User: What surface does this nanobody cover on its target, bacterial 6-carboxy-5,6,7,8-tetrahydropterin synthase?

Target sequence: MILVRKYSFQAARKLTKIAPDHICANLHGHTFHITIRIEGPINKKNDFVMDFYDIDKIFNKSVFNLLDHKYLNDIKGLESPTTENLAKWIWNKLVKKLPILKEVNVFENDVYGCVYKGD

Starting nanobody: QVQLQESGGGLVQPGGSLRLSCAASGSTSGVLWTGWYRQPPGKQREWVATIWTKGNIHYADSVKGRFAISRDNAKNTVYLQMNDLKPEDTAVYYCNANSLDSSSWGQGTQVTVSS

A model of the two together, with the target as the first chain:
């Protein structure tokens, strides 16, 4: 069974490894849409794969509270905060506390995003 | 702070079985899950199994159907029953307890599967 949990946060960033006249080379704000996928068996005692409240506590402590309303470029490991690097950063923060993590999606809008499944 | 001590490692032939124990002492308040990791010779530490405080259990694909994690709350001890052992299971096995704020590790116990 795969659990799907969606989150969002707002942060500012600029892309530092692109042409200086590119619009994303300037400071800009974004809403980032995060989806995580977790795979496991249903527990016979509680009928859950995992309690969503525990997933939310882990996400809030490890990701949301570190990124929301922040300037991403000041965060260690996000000095070049592309969608790809953000997806990897979020994976690395979550997998330490969620070993059953299968996928991290980062979407900057409804159309474009990145899917990371670990190395 | 929780303190962890592993035991039950040893030398075993392929197809054999071992049971690892992880005894917890100190404060377990706030622990979300306890689990097992292993470090094969010359490789990085890899996840094996997790038992959540709420009872949910998860396994790495490489050990599914062969390994079983369990917990005795009266003894504050988590077990890893390892069956049908293979040479690839040779590693130092570490117990790990995680909370939101911290991660605690045992010293490890050696498991060697040798023909």
């Amino acid at each position: 069974m795969i659990l799907v949990r969606k989150y969002s946060f707002q942060a500012a960033r600029k892309l530092t490894k692109i042409a200086p006249d590119h619009i994303c080379a300037n400071l800009h704000g974004h809403t980032f849409h995060i989806t995580i996928r977790i795979e496991g068996p249903i527990n016979k005692k509680n009928d859950f794969v995992m309690d969503f409240y525990d997933i939310d506590k882990i996400f809030n402590k490890s990701v949301f509270n570190l990124l929301d309303h922040k300037y991403l470029n000041d965060i260690k490991g996000l000095e070049s905060p592309t969608t790809e690097n953000l997806a990897k950063w979020i994976w690395n923060k979550l997998v330490k506390k969620l070993p059953i993590l299968k996928e991290v999606n980062v979407f900057e809008n409804d159309v474009y995003g990145c899917v990371y499944k670990g190395d | 702070q929780v303190q962890l001590q592993e035991s039950g490692g040893g030398l075993v032939q392929p197809g054999g079985s071992l049971r690892l124990s992880c005894a917890a002492s100190g404060s377990t308040s706030g622990v979300l899950w306890t689990g097992w990791y292993r470090q094969p010779p010359g490789k990085q530490r890899e996840w094996v199994a997790t038992i959540w405080t709420k009872g949910n259990i998860h396994y790495a694909d490489s050990v599914k159907g062969r390994f079983a994690i369990s917990r005795d709350n009266a003894k504050n001890t988590v077990y890893l029953q390892m069956n049908d052992l293979k040479p690839e299971d040779t590693a130092v096995y570490y117990c790990n307890a995680n909370s939101l704020d911290s991660s605690s590790w045992g010293q490890g116990t050696q498991v060697t599967v040798s023909s």

Reply: It covers a patch of helices and loops where the target's nonpolar M50, I58, L98, P99 and I100 lie among the charged D51, D54, K57, K61 and K97. Numbering is sequential along each chain, with no antibody scheme. All structures and outcomes here come from comparing computed predictions, not from measurement. Each mutant is judged against its parent, the best design so far, and replacements always name binder residues.

User: Do G55->E and N56->E in CDR2, with S99->F in CDR3, raise, lower or preserve binding?

Reply: They lower predicted binding. In the parent, binder N56 hydrogen-bonds to target N46 and the backbone of F48 and V49, while the backbones of binder G55 and S99 bond to target N43 and K97, respectively. The mutant cannot be placed reliably, and no single replacement can be blamed.

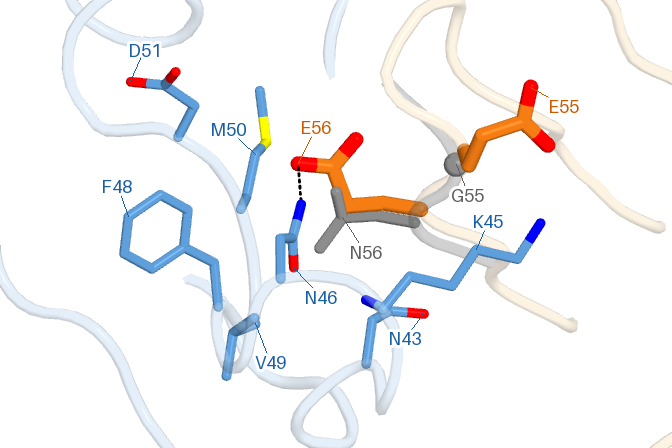
N56->E and G55->E near target N43, N46 and V49, with old side chains gray, new ones orange and target residues blue. Each close-up shows one of several predicted models, with close polar atoms joined by dashes; a bond that most other predictions lack is treated as absent in the text.

User: Does L100->Q in CDR3 bring about stronger binding?

Reply: No, predicted binding weakens sharply. Binder L100 rests against target K57, I58 and K61, whereas the mutant finds no dependable position. A polar amide probably suits the isoleucine and the lysines' hydrocarbon stems poorly.

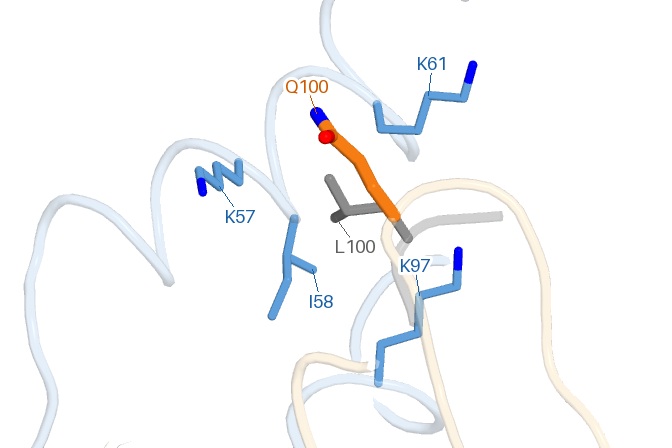
L100->Q beside target K57, I58, K61 and K97.

User: Does the N56->Y mutant gain or lose affinity?

Reply: It gains predicted affinity and becomes the parent. Tyrosine keeps the contact with target N43 and trades asparagine's hydrogen bonds for packing on target M50 and a bond to the D51 backbone. Binder K54 stops packing against target D51, and binder H58 loses its bond to target V49. Covering methionine with a ring plausibly outweighs those losses.

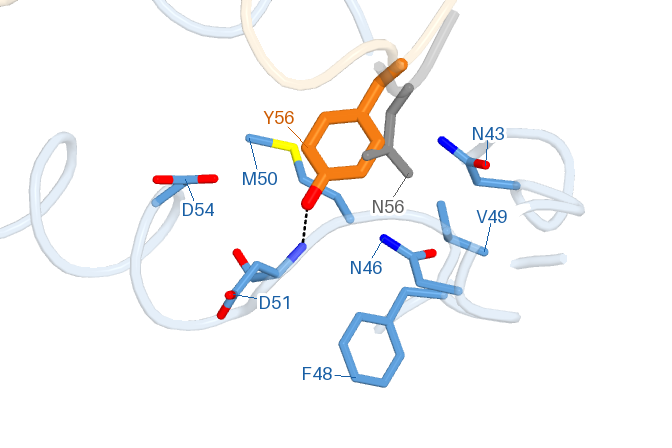
N56->Y among target N43, N46, M50 and D51.

User: Is L32->I in CDR1, with D101->V and S103->N in CDR3, predicted to be an improvement?

Reply: No, a large step backward. In the parent, binder L32 touches target I58, binder D101 forms a salt bridge with target K61, and binder S103 only grazes target K97. Valine cannot keep that bridge, but with three replacements and no trustworthy pose, the cause stays open.

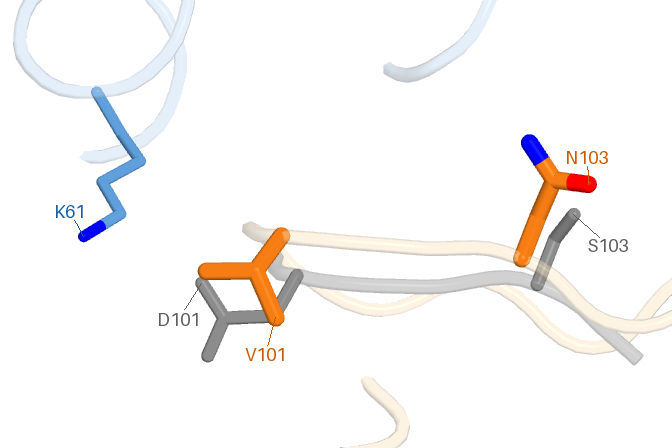
D101->V and S103->N with target K61.

User: Does D101->M alone make this a weaker binder?

Reply: Yes, a far weaker one in the prediction, with no settled placement. Methionine has no charge to pair with target K61, which suggests that this parent relies on the salt bridge.

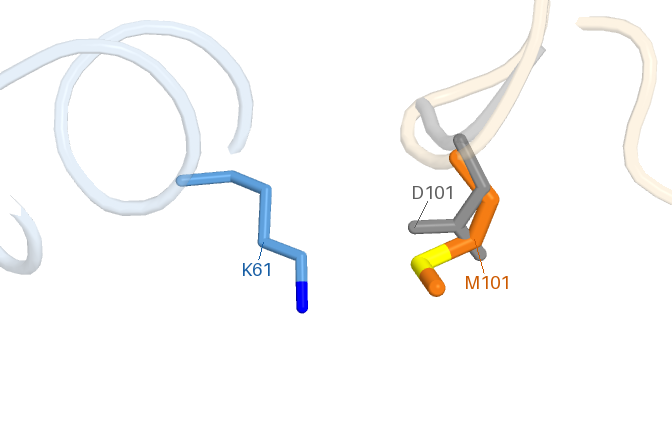
D101->M beside target K61.

User: Following H58->Y in CDR2 and S99->D, how does the binder compare with the parent?

Reply: It is predicted to bind comparably, so the parent stays. Binder Y58 keeps histidine's contact with target I100, adds M50 and bonds to the V49 backbone. Binder W52 also reaches target D54, and a backbone bond to target K97 passes from binder position 99 to L100. However, binder L32 leaves target I58, and binder W33 loses its bond to target K97 and its packing on P99. Gains and losses may cancel.

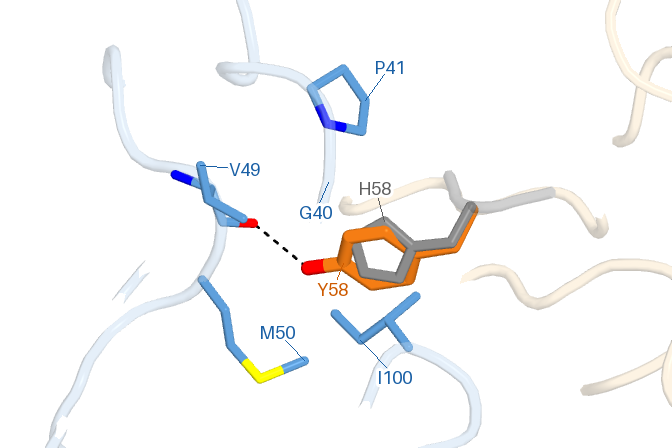
H58->Y near target V49, M50 and I100.

User: Do L32->Q and, in CDR2, W52->P raise, lower or preserve binding?

Reply: They lower predicted binding greatly, leaving no credible pose. In the parent, binder W52 covers target M50, I58 and L98, and binder L32 also meets target I58. Both replacements probably strip away nonpolar packing, and proline may distort the loop too.

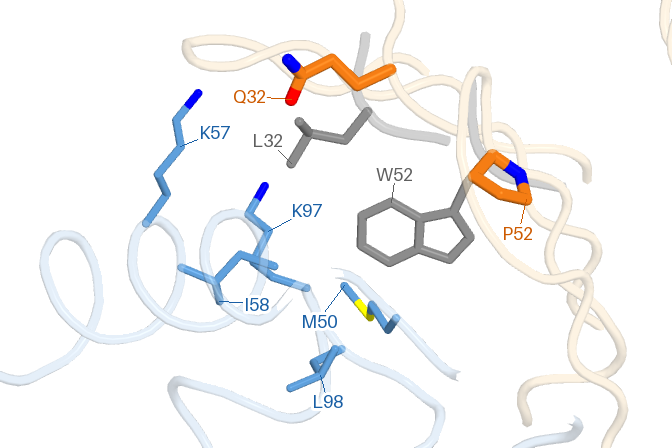
W52->P and L32->Q, laid onto the parent's pose, near target M50, I58 and L98.

User: Does T34->M in CDR1, with K54->S and Y56->N in CDR2, bring about stronger binding?

Reply: No, modelled binding weakens. Binder position 34 has no steady contact either way. Binder S54 gives up lysine's salt bridge to target D54 and only brushes target N46. Binder N56 and H58 recover their original hydrogen bonds, but tyrosine's packing on target M50 goes, as does the bond from binder N98 to target K97. Undoing the helpful tyrosine likely contributes, and the lost bridge may too.

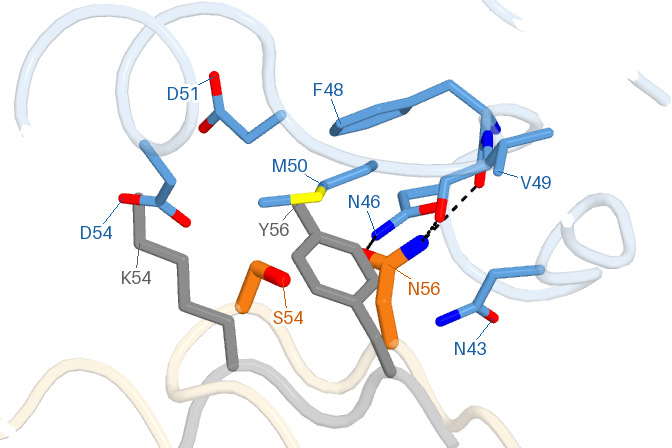
Y56->N and K54->S near target N46, M50, D51 and D54.

User: Is I57->G in CDR2, with S99->T and L100->I, expected to improve on the parent?

Reply: No, it is a step backward. In the parent, binder I57 skims target P41, binder S99 bonds through its backbone to target K97, and binder L100 lies on target K57 and I58. The mutant's placement is uncertain, so contacts cannot explain the loss.

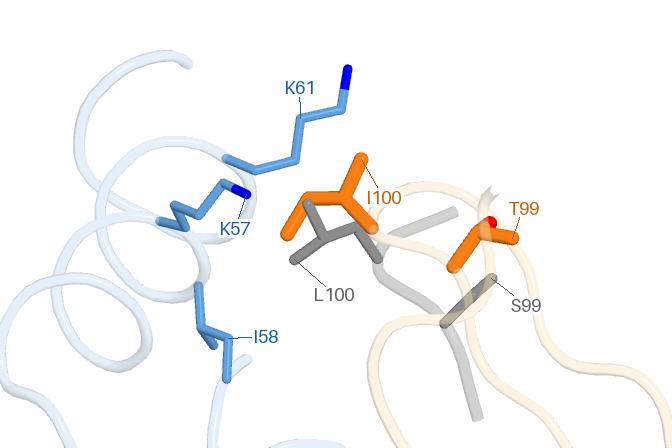
L100->I and S99->T near target K57, I58 and K61.

User: Do Y56->Q and L100->T make it a weaker binder?

Reply: Yes, much weaker by prediction, with no reliable pose. The parent sets binder Y56 against target N43 and M50, and binder L100 against target K57 and I58. Smaller, more polar side chains presumably cover both patches less well.

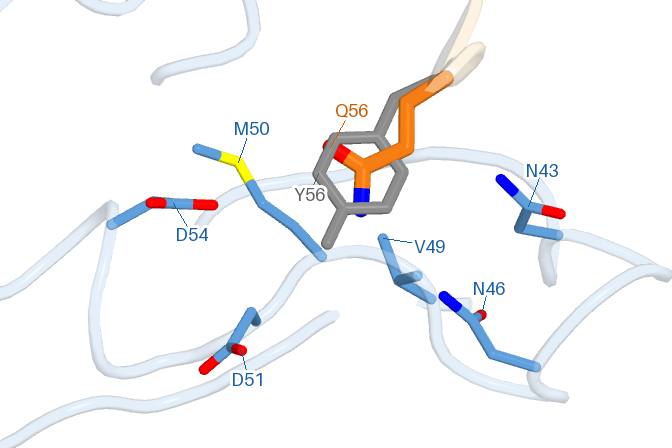
Y56->Q, laid onto the parent's pose, near target N43, M50 and D51.

User: Does the mutant with H58->Y and, in CDR3, N98->Q gain or lose affinity?

Reply: It gains computed affinity, and both replacements carry forward. Where histidine meets only target I100, binder Y58 also packs against target G40, P41 and M50 and bonds to the V49 backbone. Binder Q98 lies against target K97 instead of hydrogen-bonding to it. Binder Y56 gains a bond to target N46, and the backbone bond to target K97 moves from binder S99 to L100. Since H58->Y with S99->D is about neutral, the accompanying replacement seems to matter.

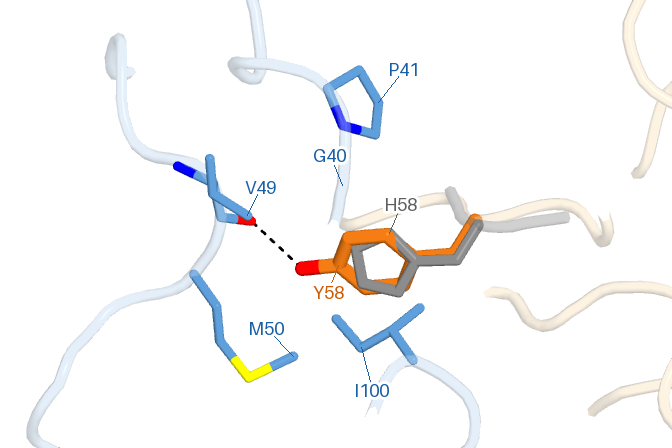
H58->Y among target G40, P41, V49, M50 and I100.

User: Following D101->L, how does the binder compare with the parent?

Reply: It is predicted to bind worse. Leucine still touches target K61, but packing apparently falls short of aspartate's salt bridge in this parent.

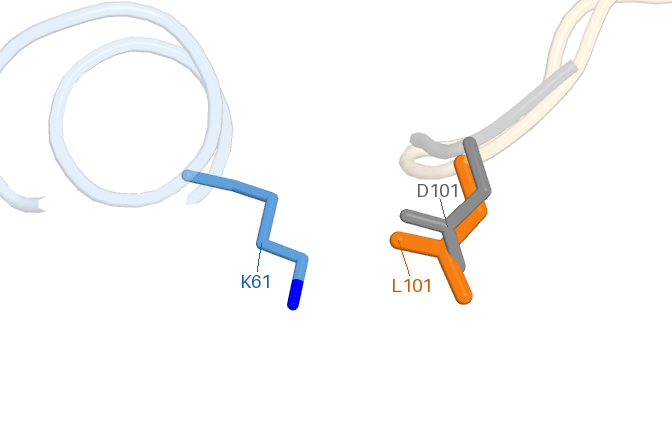
D101->L beside target K61.

User: Do W33->N in CDR1 and S99->D raise, lower or preserve binding?

Reply: They lower modelled binding. Binder N33 keeps the hydrogen bond to the target K97 backbone but loses tryptophan's packing on target K97 and P99. Binder position 99 scarcely meets target K97 either way, and binder L100 loses its backbone bond to that lysine. Losing these contacts with nothing to replace them may explain the drop, though neither replacement is isolated.

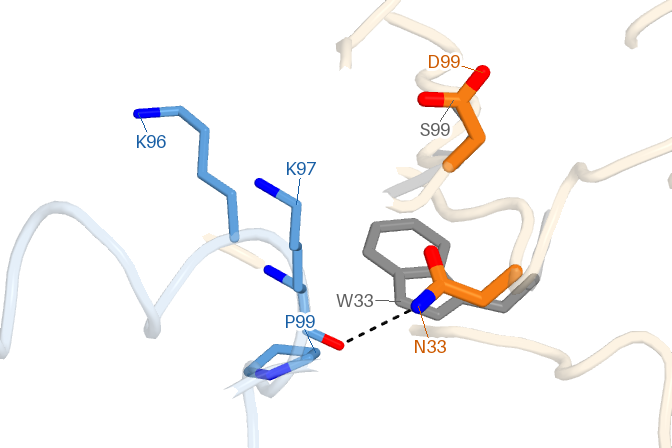
W33->N and S99->D near target K96, K97 and P99.

User: Do W33->N, W52->F and L100->Y bring about stronger binding?

Reply: Yes, far stronger binding is predicted, and this mutant becomes the parent. Binder N33 gives up tryptophan's packing but bonds to the backbone of both target K96 and K97. Binder F52 stays on target M50 and shifts from I58 and L98 to K97 and P99. Binder Y100 keeps target I58 and K61, leaves K57, and packs on K97 in place of the backbone bond.

Elsewhere, binder L32 gains target K97, binder T50 gains target P99, and binder W47 loses target I100. Binder Y56 exchanges target N43 and N46 for a hydrogen bond to D54. Phenylalanine may cover the surface vacated by binder W33, which would explain why asparagine fits here, but the credit belongs to all three together.

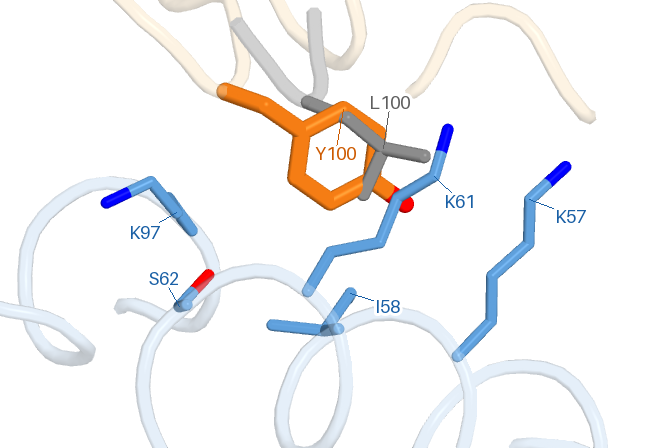
L100->Y near target I58, K61 and K97.

User: Is the mutant with L32->T, F52->L and Y100->V predicted to be an improvement?

Reply: No, a major step backward, with no convincing placement. In the parent, all three side chains touch target K97, and between them they cover target M50, I58, K61 and P99. Shrinking them together probably hollows out this cluster.

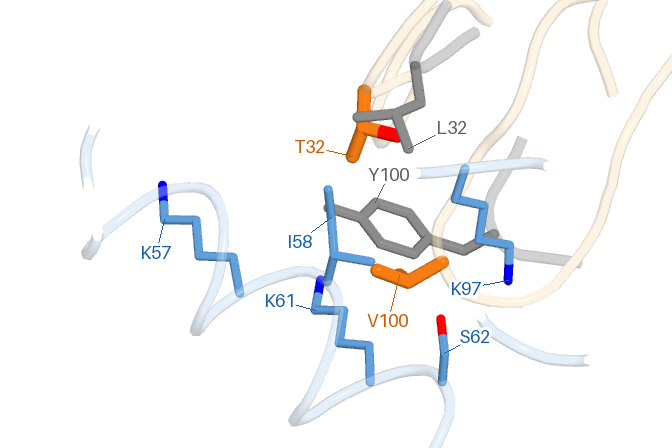
Y100->V and L32->T near target I58, K61 and K97.

User: Do L32->I, D101->L and, in CDR2, T53->S make it a weaker binder?

Reply: Not weaker, just about equivalent in the prediction, so the parent stays. Binder I32 keeps target I58 and K97, and binder position 53 has no steady contact either way. Binder L101 reaches target L66, binder Q98 bonds to target K97, and binder Y100 adds packing on target K57 and a backbone bond to S62, all without a clear gain. Binder D101 has no stable partner in this parent, which may be why leucine is now tolerated.

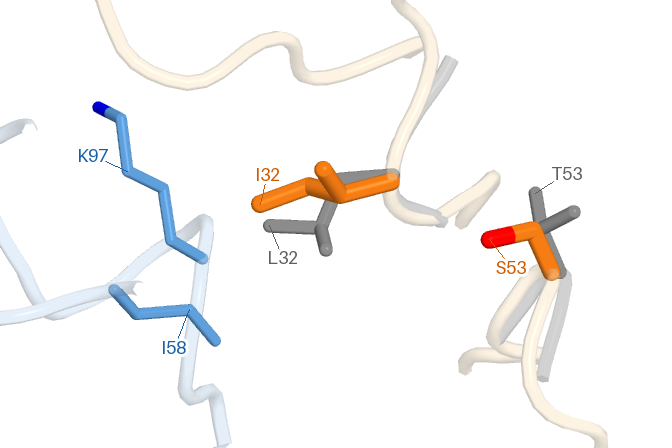
L32->I and T53->S with target I58 and K97.

User: Which design is best overall?

Reply: The one carrying W33->N, W52->F, N56->Y, H58->Y, N98->Q and L100->Y. It has a confidently modelled interface and is predicted to bind far better than the start.

Its sequence: QVQLQESGGGLVQPGGSLRLSCAASGSTSGVLNTGWYRQPPGKQREWVATIFTKGYIYYADSVKGRFAISRDNAKNTVYLQMNDLKPEDTAVYYCNAQSYDSSSWGQGTQVTVSS

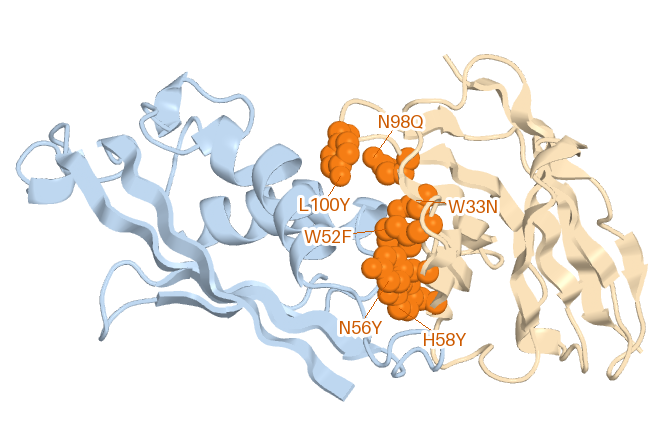
The whole final complex, with the target pale blue, the binder pale orange and side chains that differ from the start as orange spheres.

User: What does this target want from a binder?

Reply: The predictions favor aromatic rings over its nonpolar patches, supported by hydrogen bonds to its backbone. In CDR2, binder F52, Y56 and Y58 gather around target M50, with the tyrosines bonding to the backbone of target D51 and V49, while binder K54 offers a positive charge to target D54. Around target I58 and K97, they favor leucine or isoleucine at binder position 32 and a large packing side chain such as tyrosine at 100. The amide side chains of binder N33 and Q98 meet target K96 and K97. From the framework, binder W47 rests on target P99 and binder W105 on target K96.

Only N56->Y shows a predicted benefit on its own, so the other replacements are best kept in their groups, especially N33 with F52 and Y100. The predictions disfavor glutamine at binder position 100, shrinking several packing side chains at once, and removing the charge of binder D101 while it pairs with target K61.